# Designing a nanobody against a DUF3892 protein

The target is a DUF3892 domain-containing protein from Commensalibacter.

Target sequence: MEYFMMNKWVDYVITEVRYNNERSHIVAFKCWRHIGAELIGPDIRSRADIINAIDNENLVFITEYKGEDGKWEKGGDVGIVMVGNEKFLRTDANPETRDNLGNLPEL

Starting nanobody, numbered sequentially rather than by an antibody scheme: QVQLQESGGGLVQAGGSLRLSCVASGRSISNFLMVWFRQAPGKERKFVAAIFRTKTLYAESVKGRFTISRDNAKNTVHLQMNSLKPEDTAVYYCHSYSFKTFDEYWGKGTQVTVSS

Predicted complex (target, then binder):
Amino acid sequence: MEYFMMNKWVDYVITEVRYNNERSHIVAFKCWRHIGAELIGPDIRSRADIINAIDNENLVFITEYKGEDGKWEKGGDVGIVMVGNEKFLRTDANPETRDNLGNLPEL
Amino acid sequence: QVQLQESGGGLVQAGGSLRLSCVASGRSISNFLMVWFRQAPGKERKFVAAIFRTKTLYAESVKGRFTISRDNAKNTVHLQMNSLKPEDTAVYYCHSYSFKTFDEYWGKGTQVTVSS
């Protein structure tokens, strides 16, 4: 079921990422603040900043990407999946031991 | 885990009011998206209202008549339904979603019947 309300709750949008060498963790995030109908930024944020914003500040992050027509499309909600004692940033609930925000362009 | 239990449904005359409650147990729902859906016989489940933190959203068909609210101390979400119409007749379901963990939960529903 499509929740037409998805964008009402969004605080930030992530559009690009940079992985570490092992590609297990994202180390930098290109983020945009979502205010009204506009995106403000970008700012480059660290993994620790994103985790803190989600876990402690309860901010809602989504991903967006450019489709083949050049228009922005919504990816997914960005959450934290626990595997053992480790936190991973993902757009799905799969308990893999790596970050994965989809096929975003790399910084 | 979260368990959701709806109450407050019943039979009411058109123009009347009902107040639905959804009590959550297991975890605090203060940081969950809480949603009311409804499903009339033979129809798809439809969005009614949602609340996340202090922000609310309503289906156009219920704006001005229904109010969603949250009581975090009681881990409860309410739906105040005023000026009820026969077309509001449905089973009303409480739904919760965590943006953080992707967890979702559904209540079993409560019947609302609005007579002419």
């Amino acid at each position: 079921m499509e929740y037409f309300m998805m964008n009402k709750w969004v605080d930030y949008v992530i559009t690009e990422v940079r992985y570490n060498n092992e590609r297990s963790h994202i180390v930098a995030f290109k983020c945009w603040r979502h205010i009204g109908a506009e995106l403000i930024g970008p700012d480059i944020r660290s993994r620790a900043d994103i985790i803190n914003a989600i876990d402690n500040e309860n901010l809602v992050f989504i991903t967006e990407y450019k489709g083949e027509d050049g228009k922005w499309e919504k990816g997914g909600d960005v959450g934290i999946v626990m595997v053992g004692n480790e936190k991973f940033l993902r757009t799905d609930a799969n308990p893999e031991t790596r970050d994965n925000l989809g096929n975003l362009p790399e910084l | 885990q979260v368990q959701l239990q709806e109450s407050g449904g019943g039979l009411v005359q058109a123009g009347g009011s009902l107040r639905l409650s959804c009590v959550a147990s297991g975890r605090s729902i203060s940081n969950f998206l809480m949603v009311w859906f409804r499903q009339a016989p033979g129809k798809e489940r439809k969005f009614v209202a949602a609340i996340f933190r202090t922000k609310t959203l309503y289906a156009e068909s219920v704006k001005g008549r229904f109010t969603i609210s949250r009581d975090n101390a009681k881990n409860t979400v309410h739906l105040q339904m005023n000026s009820l119409k026969p077309e509001d007749t449905a089973v009303y379901y409480c739904h919760s979603y965590s943006f953080k963990t992707f967890d979702e939960y559904w209540g079993k529903g409560t019947q609302v019947t609005v007579s002419s």

All structures and binding outcomes here come from computation, not experiment.

## The loops around target W9

Mutant 1 combines F52I in CDR2 with F99L in CDR3. Both phenylalanines rest against target W9 and V60, and F99 also reaches D77. The mutant scores far below the starting design, and no reliable bound pose emerges. Branched aliphatic side chains keep the hydrophobicity but may cover the tryptophan less well than flat rings.

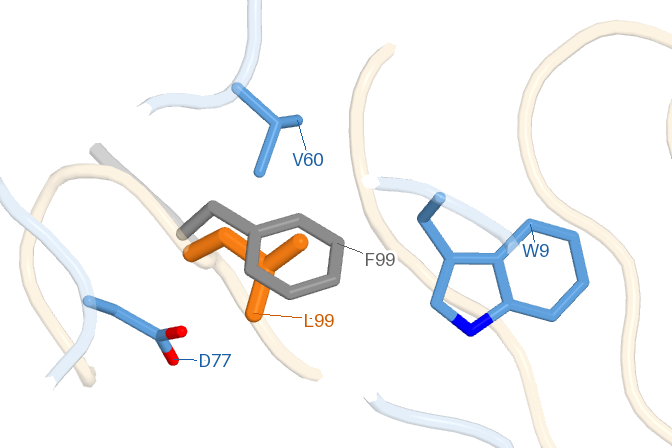
F99L, placed on the earlier pose near W9, V60 and D77, with the old side chain gray, the new one orange and target residues blue. These views use one predicted model apiece and draw its polar contacts as dashes; the discussion ignores those that don't recur across predictions.

Mutant 2 carries V35I in CDR1 and A50S in CDR2. V35 has no persistent target contact, while A50 lies against target W9. The pair is predicted to destabilize the complex severely, leaving its geometry uncertain. A hydroxyl may be poorly satisfied beside the indole ring, or the larger isoleucine may crowd its neighbors.

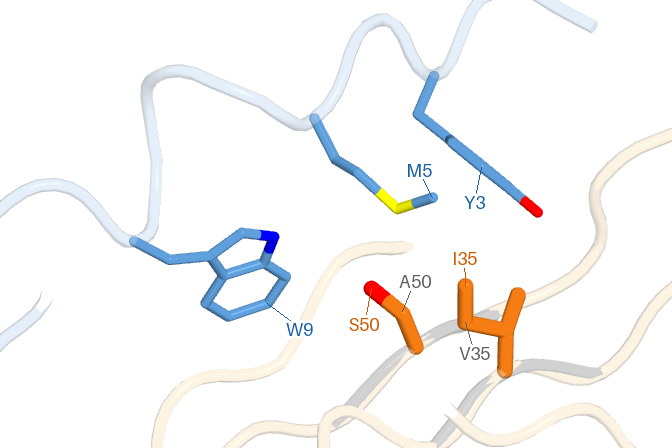
A50S and V35I on the earlier pose, with target Y3, M5 and W9.

Mutant 3 makes L57M in CDR2 and F102Y in CDR3. L57 nestles among target F4, M5, K8 and W9, and F102 covers D77, G79, T91, D92 and A93. This mutant ranks far worse and cannot be placed with confidence. Both substitutions look conservative, but methionine is more flexible than leucine, and tyrosine's hydroxyl needs room and a partner.

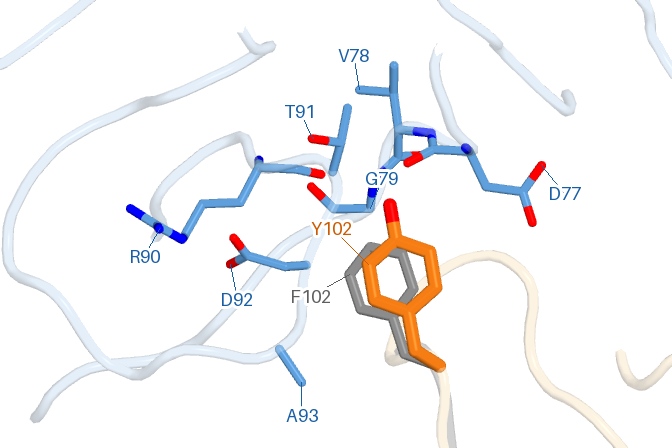
F102Y on the earlier pose, beside target D77 to G79 and R90 to A93.

Mutant 4 changes CDR2 with R53L and K55I. R53 hydrogen-bonds to the backbone of target N58, and K55 lies along W9. The mutant is predicted to bind far worse, with no dependable pose. Removing two positive charges near the target's acidic D11 and E57 may be costly, though the substitutions need not be equally responsible.

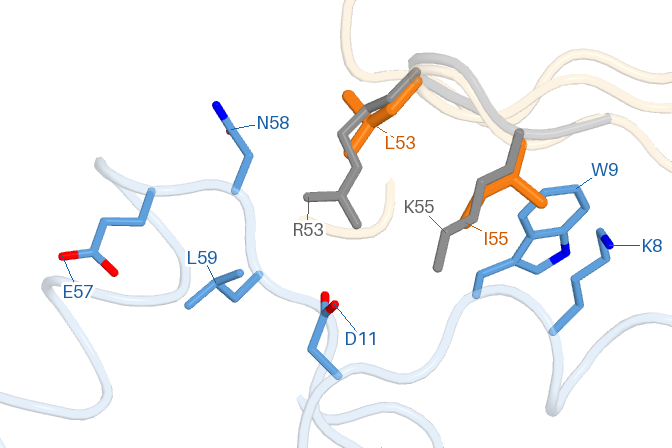
R53L and K55I on the earlier pose, with target K8, W9, D11 and E57 to L59.

## The interface margins and the N58 loop

Mutant 5 introduces F32Y in CDR1 and H95L at the base of CDR3. Neither original residue touches the target consistently. The mutant scores above the starting design and becomes the best design so far.

Y32 still has no steady contact, and L95 only grazes target M1 and F4. Elsewhere, binder K55 gains a hydrogen bond to the K8 backbone, and binder K100 trades its hydrogen bond to the D55 backbone for a salt bridge with that residue. The benefit may be indirect, through loop positioning, since the substituted residues' own contacts explain little.

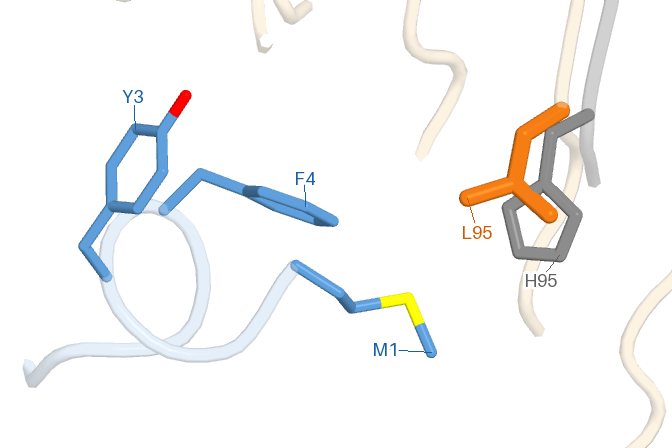
H95L beside target M1, Y3 and F4.

Mutant 6 adds F52R and R53Y. F52 contacts target W9 and V60, while R53 at this stage forms a salt bridge with D11 and lies against N58, hydrogen-bonding to its backbone. Together the substitutions are predicted to stabilize the complex, and both are carried forward.

R52 gives up V60 but stays against W9 and takes over the bond to the N58 backbone; Y53 merely brushes N58. Binder L33, L57 and K100 gain contact with M1, M5 and D55 respectively, while K55 and L57 lose their contacts with K8, and F47 loses F4. Arginine plausibly suits position 52 because its flat, charged tip can lie against an aromatic ring, as phenylalanine does, while also donating hydrogen bonds.

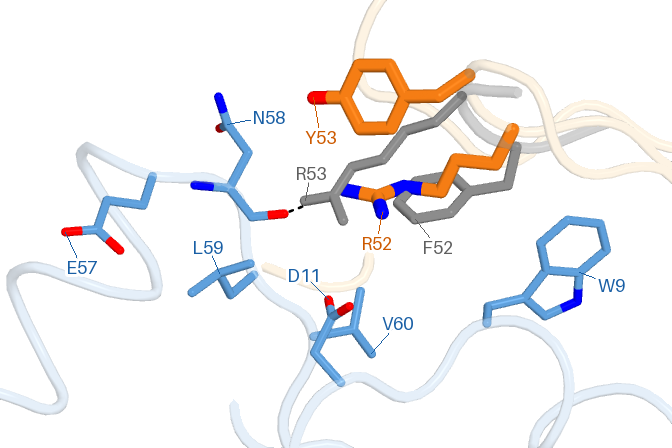
F52R and R53Y with target W9, D11 and E57 to V60.

## CDR3 and target D77

Mutant 7 pairs Y97R with F99M. Y97 touches target M1 and hydrogen-bonds to D77, and F99 spans M6, W9, V60 and D77. The result ranks far worse than the best design so far.

R97 forms a salt bridge with D77, but M99 retains only M6 and V60. Binder A50 and L57 also lose W9, and F102 loses D77, although L57 picks up K8 and F102 picks up V81. The new charge pair apparently cannot repay the loss of packing around the tryptophan.

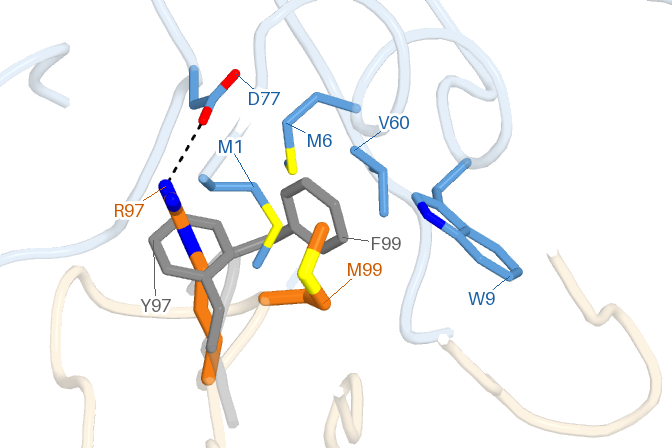
F99M and Y97R with target M1, M6, W9, V60 and D77.

## CDR2 and its neighbors

Mutant 8 contains T56K and L57P. T56 hydrogen-bonds through its backbone to target K8, and L57 sits against M5 and W9. Predicted binding is far worse, and no convincing pose remains. Proline restricts the backbone and may disturb the adjacent bond, while the new lysine could be repelled by K8.

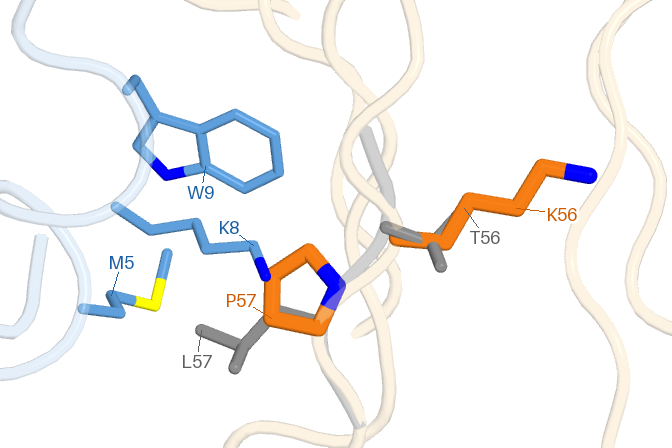
L57P and T56K on the earlier pose, with target M5, K8 and W9.

Mutant 9 makes Y53N and L95I. The old residues only skim the target, at N58 and M1 respectively. The mutant scores far below the best design so far and has no well-defined pose. Such light contacts do not explain so large an effect; a change in loop shape is one possibility.

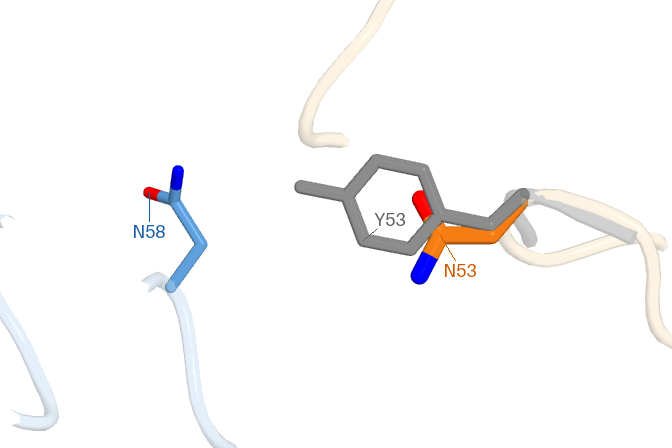
Y53N on the earlier pose beside target N58.

Mutant 10 combines I51T and R52K. I51 makes only glancing contact with target W9, whereas R52 rests against it and bonds to the N58 backbone. The pair is predicted to destabilize the complex greatly, and its placement is unresolved. Lysine keeps the charge but lacks arginine's flat tip, and threonine at 51 may give the loop less hydrophobic support.

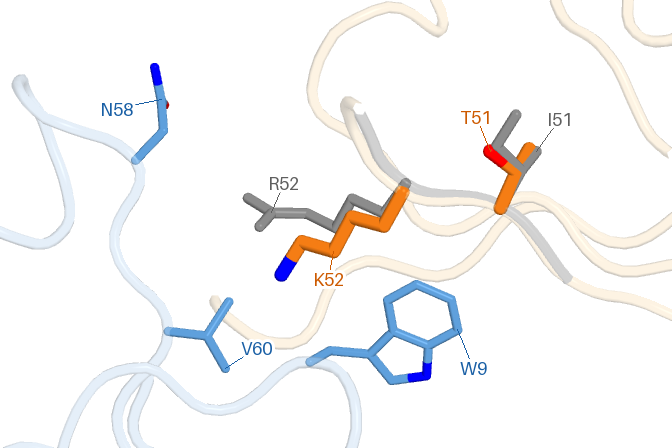
R52K and I51T on the earlier pose, with target W9, N58 and V60.

## Contacts with the target's N-terminal region and strands

Mutant 11 joins V35I with Y97F. V35 still lacks a steady contact, and Y97 touches target M1 and hydrogen-bonds to D77. It ranks far worse, without a trustworthy pose. Phenylalanine lacks the hydroxyl that can bond to D77, a plausible cost, but V35I also appears in mutant 2 and may contribute to both results.

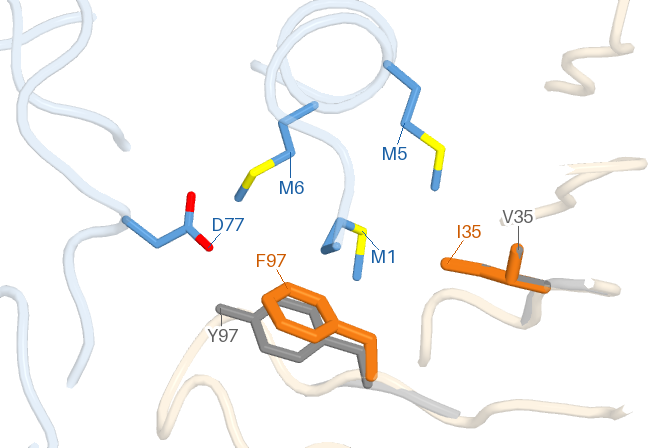
Y97F and V35I on the earlier pose, with target M1, M5, M6 and D77.

Mutant 12 carries R52P and L57P. Both original residues contact target W9; R52 also bonds to the N58 backbone, and L57 meets M5. The mutant is predicted to bind far worse, and no reliable complex forms in the model. Two prolines probably distort CDR2, besides removing side chains that cover W9.

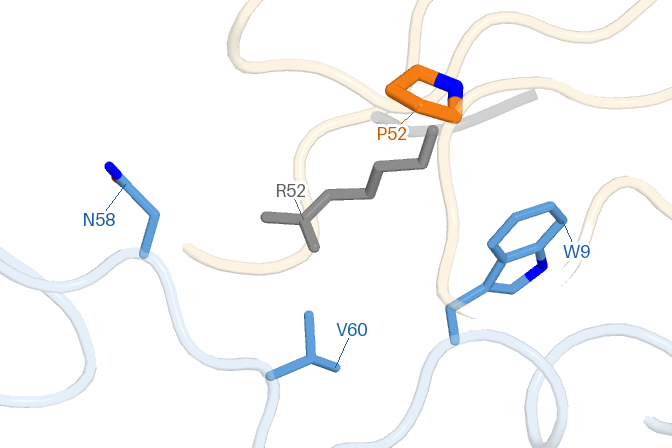
R52P on the earlier pose, with target W9, N58 and V60.

Mutant 13 makes V35W and F102I. V35 is not in regular contact with the target, while F102 lies across D77, G79 and T91 to A93. The mutant scores far below the best design so far, with an uncertain pose. Tryptophan may be too bulky for position 35, and isoleucine may fit poorly over the surface around G79, where the absence of a side chain leaves room for a flat ring.

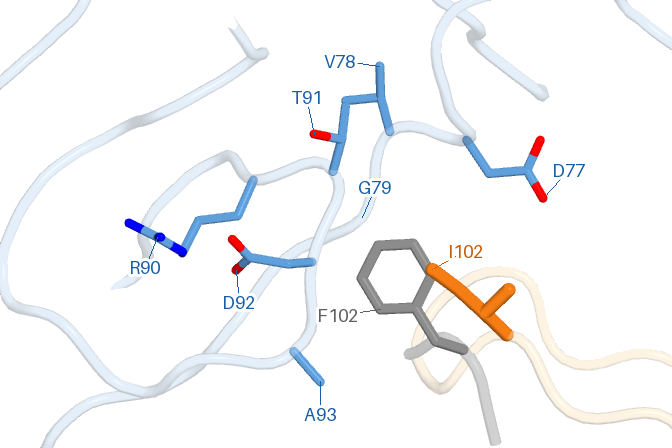
F102I with target D77 to G79 and R90 to A93.

Mutant 14 introduces L33K in CDR1 and T56S in CDR2. L33 touches target M1 and W9, and the T56 backbone bonds to K8. A large destabilization is predicted, and the pose is again unreliable. Serine can in principle keep a backbone bond, so burying a charge between hydrophobic residues is the likelier cause, although it is not tested alone.

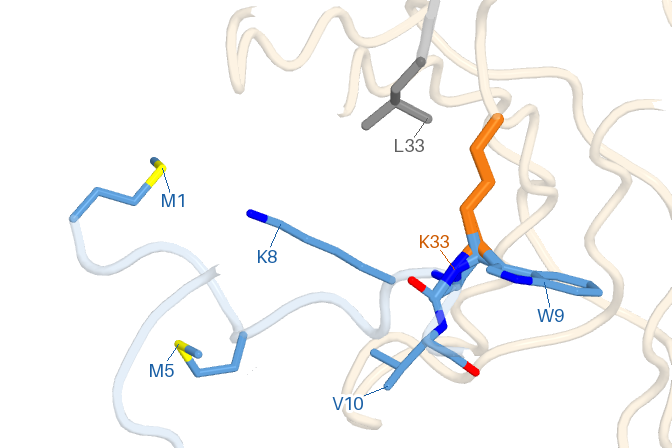
L33K with target M1, M5 and K8 to V10.

## The loop edges and CDR3

Mutant 15 combines Y53L with L95H, which restores the starting histidine. Y53 lightly touches target N58, and L95 lightly touches M1. This mutant ranks better and becomes the best design so far.

L53 and H95 make the same faint contacts as their predecessors. Binder V35 now meets M1, while Y97 loses M1 and K100 loses its packing against D55 but keeps the salt bridge. These shifts do not clearly explain the gain. They do show that leucine at 95 is dispensable here. Leucine at 53, part of the poorly ranked mutant 4, is now accommodated, perhaps because R52 supplies the N58 bond and K55 is intact.

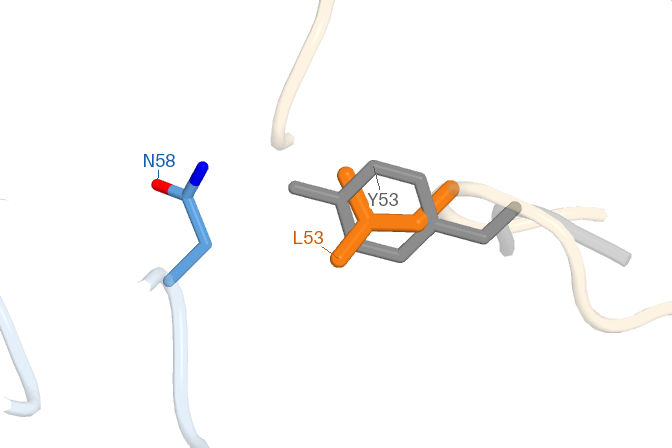
Y53L beside target N58.

Mutant 16 makes F99M and K100R. F99 contacts target W9, V60 and D77. K100 rests against I54, forms a salt bridge with D55 and makes a backbone-to-backbone hydrogen bond with I80. The mutant is predicted to bind worse than the best design so far and is not kept.

R100 reproduces the lysine's contacts, but M99 loses D77, and binder V35 loses M1. Methionine also misses D77 in mutant 7, suggesting that it covers this surface less fully than phenylalanine, though an effect of R100 cannot be excluded.

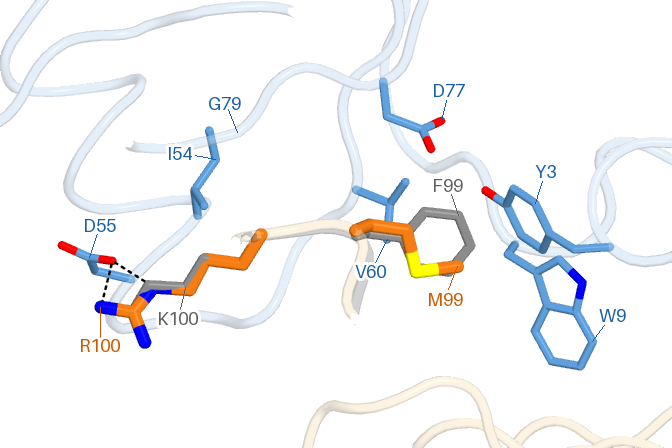
F99M and K100R with target Y3, W9, I54, D55, V60, D77 and G79.

## The resulting complex

Mutant 15 is the best design overall. It carries F32Y, F52R and R53L relative to the start, ranks far better than that design and has a confidently predicted interface.

Final sequence: QVQLQESGGGLVQAGGSLRLSCVASGRSISNYLMVWFRQAPGKERKFVAAIRLTKTLYAESVKGRFTISRDNAKNTVHLQMNSLKPEDTAVYYCHSYSFKTFDEYWGKGTQVTVSS

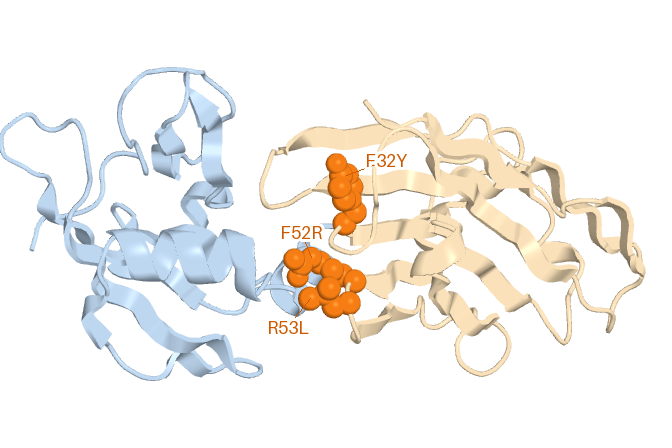
The whole final complex, with the target pale blue, the binder pale orange and side chains that differ from the start as orange spheres.

## What the target wants from a binder

The predictions favor close coverage of target W9, here by binder L33, A50, R52, K55, L57 and F99. Hydrophobic residues at binder 33, 35, 47 and 57 also cover the target's N-terminal M1, F4 and M5. Position 50 appears to suit a small nonpolar side chain. Position 52 seems to prefer a flat group, with arginine adding a bond to the N58 backbone. Binder K55 pairs with target D11, and the T56 backbone bonds to K8.

In CDR3, the favored arrangement is tyrosine at 97 bonding to target D77, phenylalanine at 99 spanning W9, V60 and D77, and phenylalanine at 102 over G79 and T91 to A93. Position 100 supplies a positive charge for D55 and a backbone bond to I80.

The predictions argue against prolines in CDR2, charge at 33, extra bulk at 35 and replacement of the CDR3 aromatic residues. Because every mutant changes two residues, these single-position preferences remain inferences. The predicted gains all involve changes at lightly contacting positions such as 53 and 95, made while W9 stays covered and the CDR3 contact residues stay unchanged.